# Side-chain swaps in a minibinder for an OmpR/PhoB-type protein

The target was a bacterial protein containing an OmpR/PhoB-type domain. Its site combined helices bearing isoleucines, aromatic rings and acidic side chains with loops whose backbone was open to hydrogen bonding.

Target sequence: MAVSFFMSLENNAIKHIISEQEQYFKSFDINISHDERSDIILKETEKGLILCHSGKIVQSFNKPIKIGEIIDGFLRLKKTLLNEAAKSKALYIQNIVFSPFDMTLGMPSDMQIRLTEKERDFLLALYEAEGKTLSRSQLLQKVWEYADTVETHTLETHVYRLRQKLENIGFGKEPLVTTENGYKLVTKI

The starting minibinder, 66 residues long: SKYRRIIIKIAKKILKILEKSKSAKIRRILRKAYLSLLKYVEKDEDLLFELFNMYRKADIYINDNE

Folding the sequences together gives this model.
């Protein structure tokens, strides 16, 4: 899913430096819009910048502001919007119902297991990926957003724990397979 | 690999100079150089994401062009 934002900025130097990041934004499906009617607007204030969605302030940035903080703000907002768009969508991993908004896995007629936010995000990222496959680096970026506190073994530890949960579900085939460079979700029977 | 180590070393040097430079012109040139480095490695997804992460964490401010 792609999102677009409009820069409602009077300071041309700030507008220019944010525009320089366009390739970086595009790699995350975030586009700079020239349409002032955009739902997402970056506005200038006396204290810094504010990020608005549908007329509401979702994040404030007080000077001094690092470029990385602005990027993180957009990535966080995009993740929220993607989760909302998936709200009512029931997905299928083999014969098992994956409900990303409810954060559950299970047959409709059986007990469902609950997922953490990271477990939900991990499965959803794989489900939406081409070939249901992502590299280690893609997963770290999409699920953990390369947060400052992410340890080198975070993904592997997370996968181990998730596999333990998946053993309690009646999958016909192993649903989560290790590949040479990452992981694959086996969604077909 | 030696290729990966060289690219990361170049990226670190660019960011170090960029963070310490008082010249807006030099900072702008180095930001563009880093973005060009990202283009250069764009097909190496693991390396590209590492360079993105380094850039995101850098002490580079929105007033760098002022």

The binder met the site with its second and third helices and its C-terminal tail. Each mutant was made from, and compared with, the parent sequence, meaning the best design up to that point. All structures and outcomes here were computed, and none was tested in the laboratory.

## The second helix, the tail and the third helix

The first mutant had methionine in place of Leu38, in the second helix, and glutamate in place of Asp64, in the tail. Leu38 had no lasting contact with the target, and Asp64 only grazed the target's Ile17. The pair was predicted to improve binding and became the parent sequence. Met38 lay against target Tyr24, while Glu64 touched target Ile14, formed a salt bridge with target Lys63 and made a backbone hydrogen bond to target Asn11. Longer reach may have helped at either position.

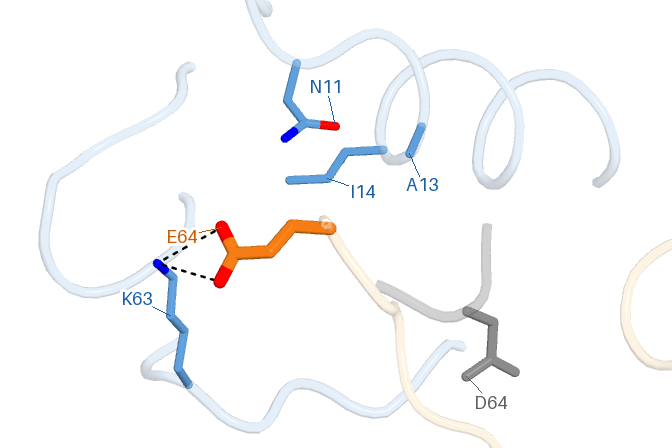
Glutamate in place of Asp64 near target Asn11, Ile14 and Lys63, with the old binder laid onto the new pose (old side chain gray, new one orange, target residues blue). Here and below, any dashes link polar atoms that lie close in one sampled model; the text follows the consensus of the predictions, so the two can differ.

Next came tyrosine in place of Arg56, a third-helix residue that formed a salt bridge with target Asp72. This mutant ranked far lower and was dropped. It could not be placed on the target with confidence. A neutral ring cannot replace arginine's charge pairing, which probably mattered here.

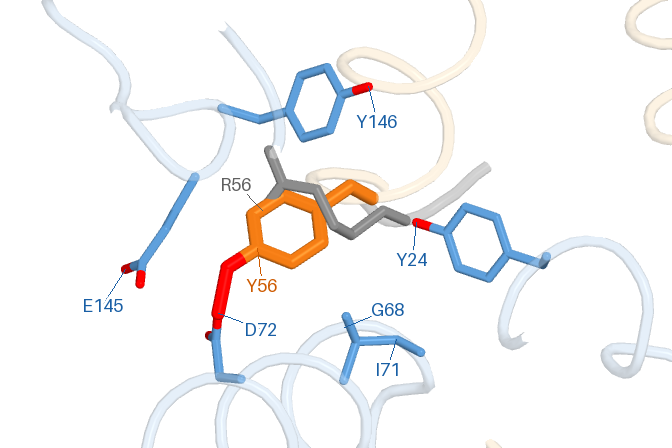
Tyrosine in place of Arg56, with target Ile71, Asp72, Glu145 and Tyr146.

Aspartate in place of Ser23, in a loop, was tried with phenylalanine in place of Leu48, in the third helix. Neither old residue touched the target consistently. The swaps were expected to enhance affinity, and both were carried forward. Asp23 still made no stable contact, Phe48 brushed target Ser27, and the binder's Phe49 now leaned on target Phe28. The added ring may have helped seat the helix, but such modest changes leave the gain largely unexplained.

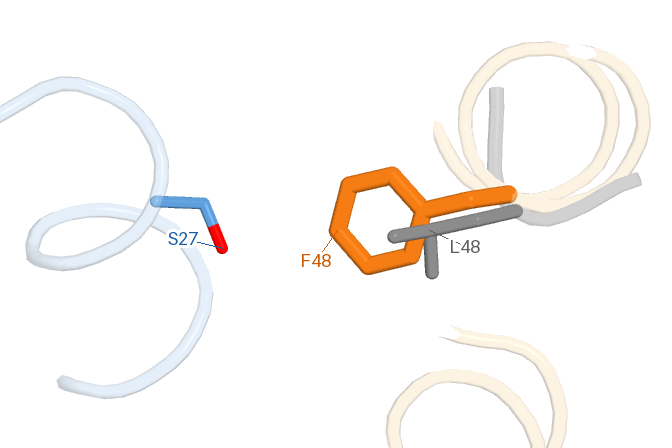
Phenylalanine in place of Leu48, with target Ser27.

Leucine was then put in place of Phe49, the ring resting on target Phe28. Predicted binding was about unchanged, and the parent sequence stayed. Leu49 met the same partner, suggesting that this hydrophobic contact did not require an aromatic side chain.

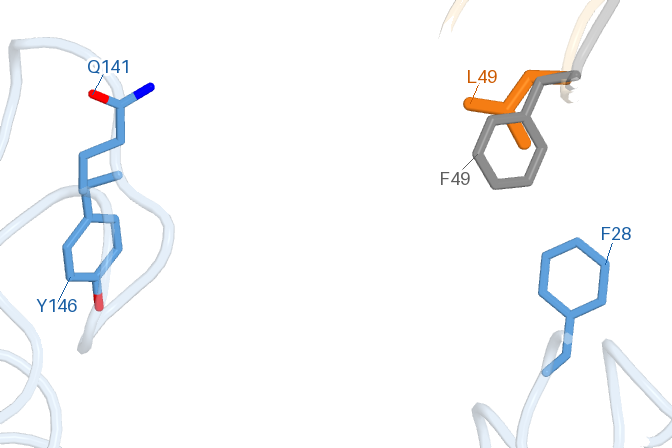
Leucine in place of Phe49, with target Phe28, Gln141 and Tyr146.

## The tail and the target's isoleucines

One mutant combined tyrosine in place of Glu45, in the third helix, with valine in place of Ile62, in the tail. Glu45 had no regular partner at this stage. Ile62 nestled among the target's Ile14, Ile17 and Ile65, and its backbone was hydrogen-bonded to that of Ile65. The mutant was predicted to bind far worse and was set aside. Tyr45 touched target Gln138, while Val62 kept the backbone bond but traded target Ile17 for Ile67. Valine, a carbon smaller, may have filled this hydrophobic patch less well, though the tyrosine could also have been responsible.

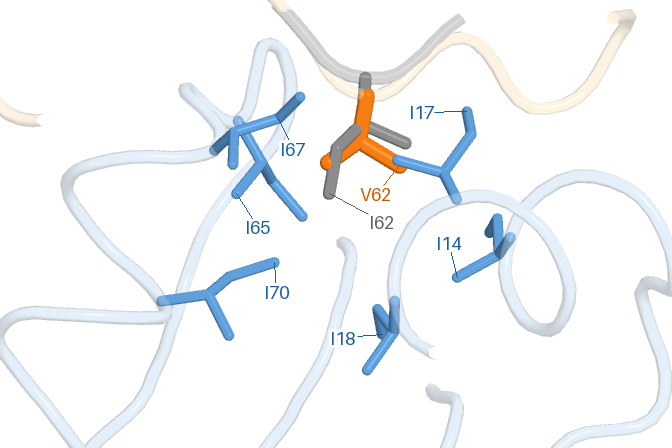
Valine in place of Ile62, with target Ile14, Ile17, Ile65 and Ile67.

Another paired valine in place of Asn53, a third-helix residue with no persistent contact, with glutamate in place of Ile62, amid the same target isoleucines. It was far inferior by the score and was not kept. No reliable pose emerged. Burying a charge among hydrocarbon side chains is costly, making Glu62 the likelier cause, although neither swap was tested alone.

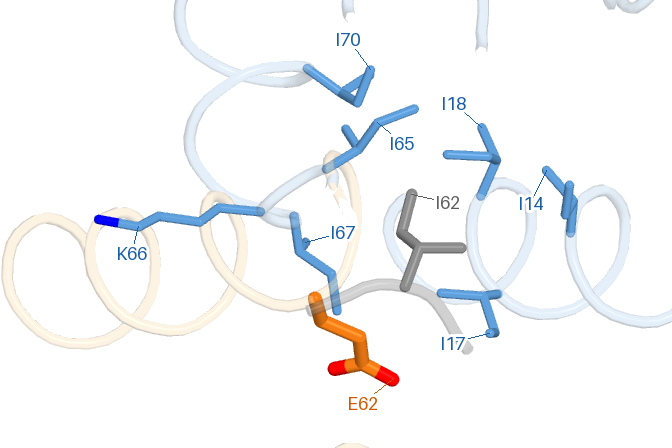
Glutamate in place of Ile62, laid onto the parent's pose, with target Ile14, Ile17, Ile65 and Ile67.

Glutamine in place of Arg31 came together with tyrosine in place of Ile60. From the second helix, Arg31 had lain on target Ile17 and formed a salt bridge with target Glu20. In the tail, Ile60 had packed against target Ile67, backbone bonded to backbone. These swaps were expected to reduce affinity greatly, so the parent sequence stood. The mutant's position on the target was uncertain. The missing charge, the bulkier ring or both may have unsettled it.

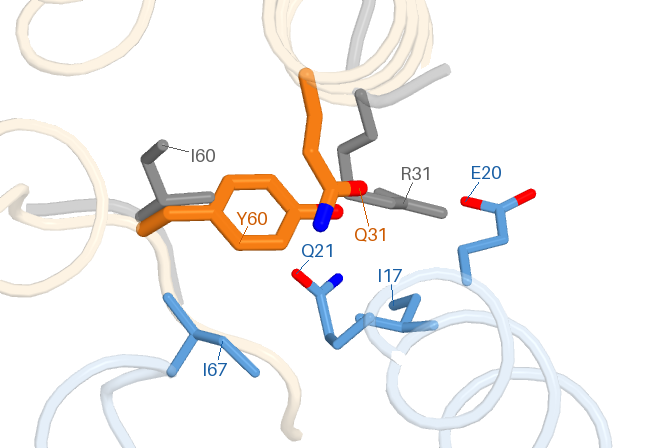
Tyrosine in place of Ile60 and glutamine in place of Arg31, with target Ile17, Glu20, Gln21 and Ile67.

The tail then received phenylalanine in place of Tyr61 and aspartate in place of Glu64. Tyr61 had covered the target's Pro64, Ile65 and Lys66, and the binder's Glu64 had reached target Asn11, Ile14 and Lys63. The mutant ranked lower and was discarded. Phe61 kept the tyrosine's partners, whereas Asp64 retained only the salt bridge to Lys63. This pointed to the shorter acid, in line with the first mutant, without excluding a role for the lost hydroxyl.

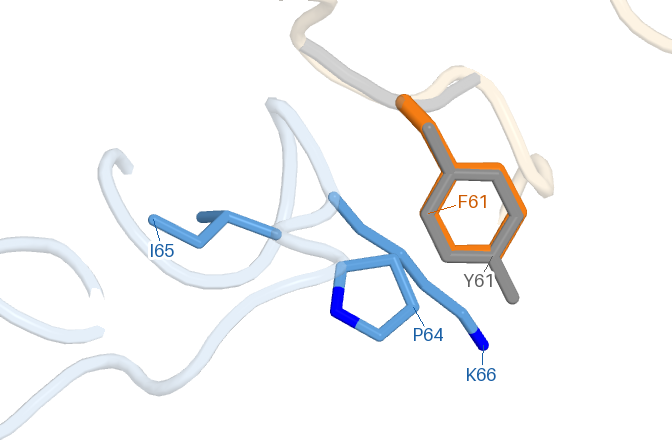
Phenylalanine in place of Tyr61, with target Pro64, Ile65 and Lys66.

## The third helix and the target's aromatic patch

The next swap was lysine in place of Phe52, whose ring sat against the target's Tyr24, Phe28, Ile71 and Leu75. This mutant was predicted to bind better and became the parent sequence. Lys52 still lay along Tyr24 and Phe28, made a backbone hydrogen bond to Tyr24, and added hydrogen bonds to target Gln141 and the backbone of target Ser27. Elsewhere, binder Arg28 paired with target Glu20, and binder Arg56 gained contacts with Tyr24 and Phe28. Lysine probably suited this spot because its carbon chain could cover the rings while its amine reached polar groups beyond them.

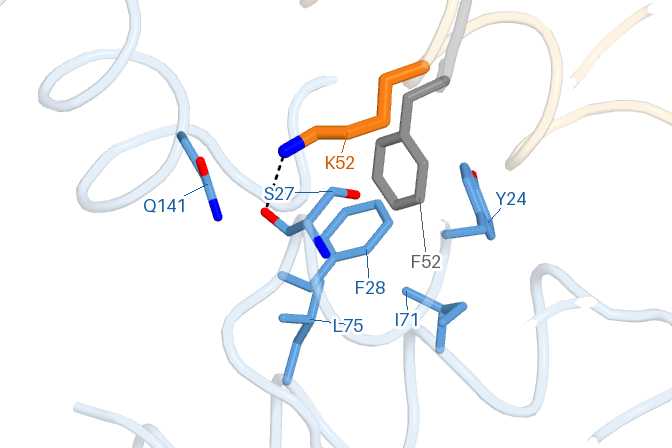
Lysine in place of Phe52, with target Tyr24, Ser27, Phe28 and Gln141.

Glutamate in place of Lys52 reversed the charge of the residue spanning those rings and polar groups. The swap was predicted to impair binding, and lysine stayed. The pose shifted, and Glu52 kept target Tyr24 and Phe28 but lost the bonds to Ser27 and Gln141. A likely reason is that a carboxylate cannot donate a hydrogen bond to a backbone carbonyl.

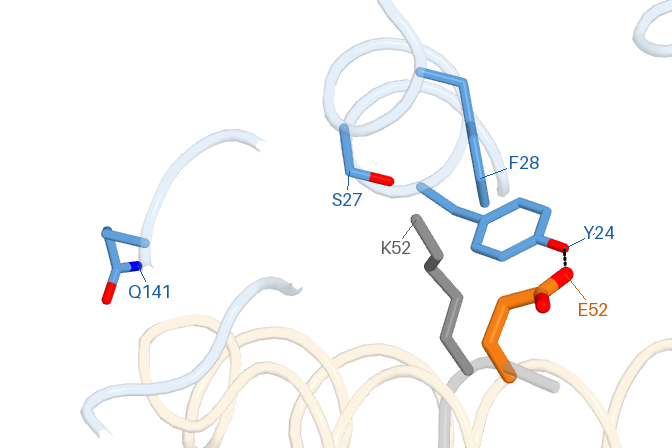
Glutamate in place of Lys52, with target Tyr24, Ser27, Phe28 and Gln141.

Glutamate in place of Lys52 was also tried alongside tyrosine in place of Phe49, which in this parent touched the target's Leu140, Gln141 and Val150. Inferior by the score, the combination was left behind. Tyr49 only skimmed target Phe28, and Glu52 again lacked the bonds to Ser27 and Gln141. Since glutamate alone had ranked lower, it could account for the result.

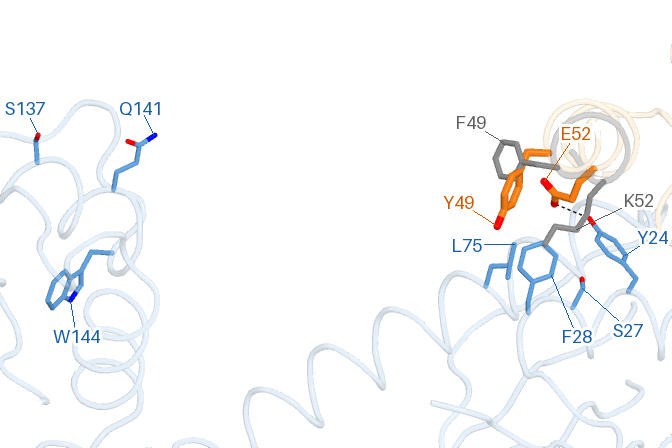
Glutamate in place of Lys52 and tyrosine in place of Phe49, with target Tyr24, Ser27, Phe28 and Gln141.

Histidine in place of Phe49 changed only the ring facing target Leu140, Gln141 and Val150. The mutant ranked about level with the parent sequence, which was retained. His49 made no lasting contact, while binder Lys52 gained packing against target Ser27. The phenylalanine's contacts therefore seemed to contribute little.

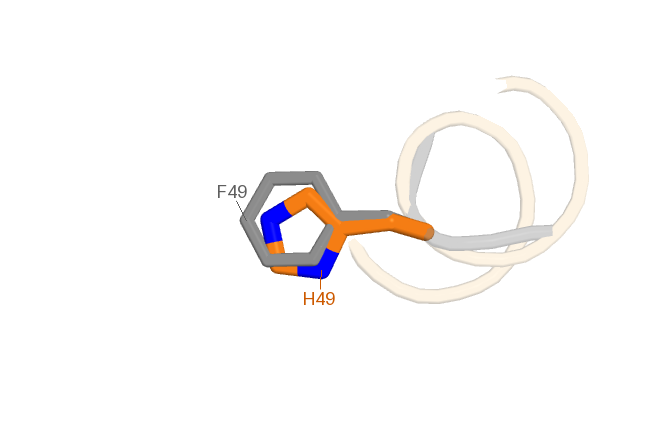
Histidine in place of Phe49, with the old binder laid onto the new pose and no target residue near enough to draw.

Leucine in place of Glu45 was combined with methionine in place of Tyr55. Glu45 by now made hydrogen bonds to target Ser135 and Ser137, while Tyr55 bonded to target Gln21 and rested on it, Tyr24 and Ile67. Predicted binding was far worse, and neither swap was adopted. No trustworthy pose was found. Both swaps removed polar groups, and one also removed a ring, so either could have caused the drop.

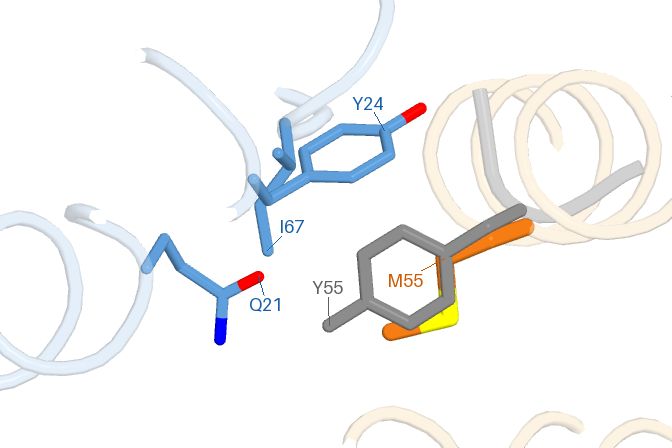
Methionine in place of Tyr55, laid onto the parent's pose, with target Gln21, Tyr24 and Ile67.

## The binder's arginines and the target's acids

Leucine in place of Lys52 was tested with aspartate in place of Arg56. Both old residues touched target Tyr24 and Phe28. Lys52 also bonded to target Ser27 and Gln141, and Arg56 engaged target Ile71, Asp72 and the backbone of Glu145. The mutant ranked far lower and was rejected. It adopted a different pose, with Leu52 on target Glu156 and Asp56 bonded to target Arg163, Thr178 and Tyr183. Repulsion from Asp72 and the loss of lysine's hydrogen bonds may have disfavored the original site. New contacts alone were thus no sign of a better design.

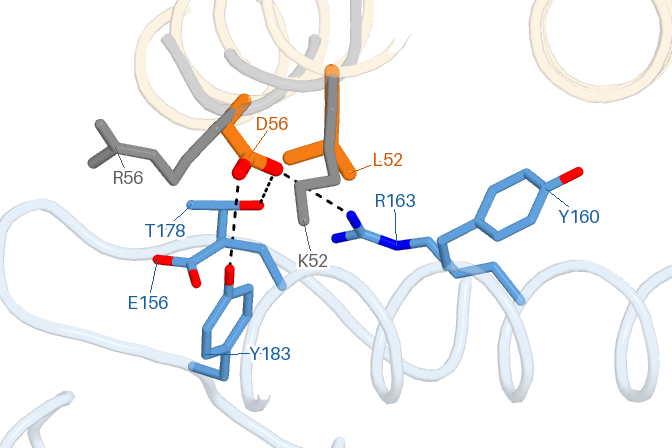
Aspartate in place of Arg56 and leucine in place of Lys52, with the old binder laid onto the new pose near target Glu156, Arg163, Thr178 and Tyr183.

Histidine was put in place of Arg31, which lay across target Ile17 and paired with target Glu20. This swap was expected to reduce affinity sharply, and arginine was kept. His31 made a hydrogen bond to target Gln21 instead, and binder Ile62 lost touch with target Ile67 and Ile70. Short and mostly neutral, histidine probably lacked the necessary reach and charge, as the earlier glutamine may have.

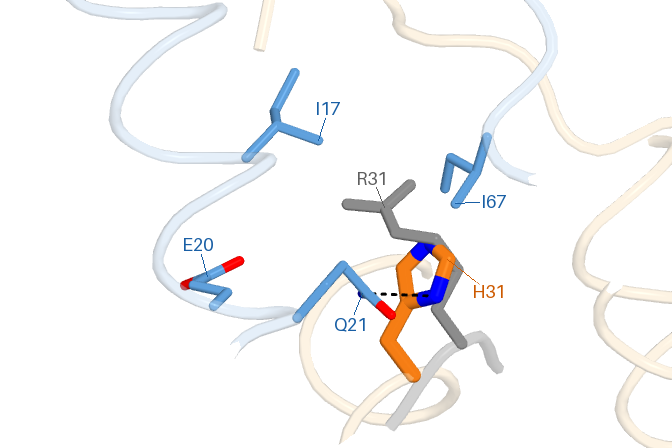
Histidine in place of Arg31, with target Ile17, Glu20, Gln21 and Ile67.

## The whole interface

The best design carried Asp23, Met38, Phe48, Lys52 and Glu64, and ranked far higher than the start, with a confidently predicted interface.

Its sequence: SKYRRIIIKIAKKILKILEKSKDAKIRRILRKAYLSLMKYVEKDEDLFFELKNMYRKADIYINENE

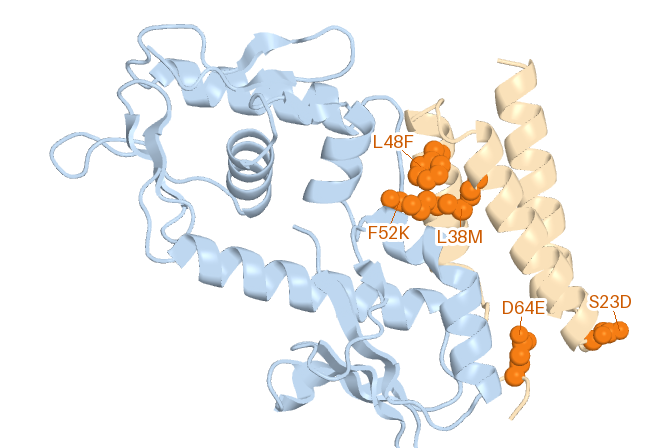
The final complex, with the target pale blue, the binder pale orange and the side chains that differ from the start as orange spheres.

The predictions favored long, positively charged binder side chains that both packed and made polar bonds: arginine at 31 for target Ile17 and Glu20, lysine at 52 across target Tyr24 and Phe28, and arginine at 56 for target Asp72. On the weaker evidence of paired swaps, they also favored Tyr55, Met38, Glu64 and a tail whose isoleucines at 60 and 62 met the target's own while pairing backbones with its loop. Binder position 49 tolerated leucine or histidine. They argued against acid at 52, against giving up either arginine and, less certainly, against a smaller or charged residue at 62.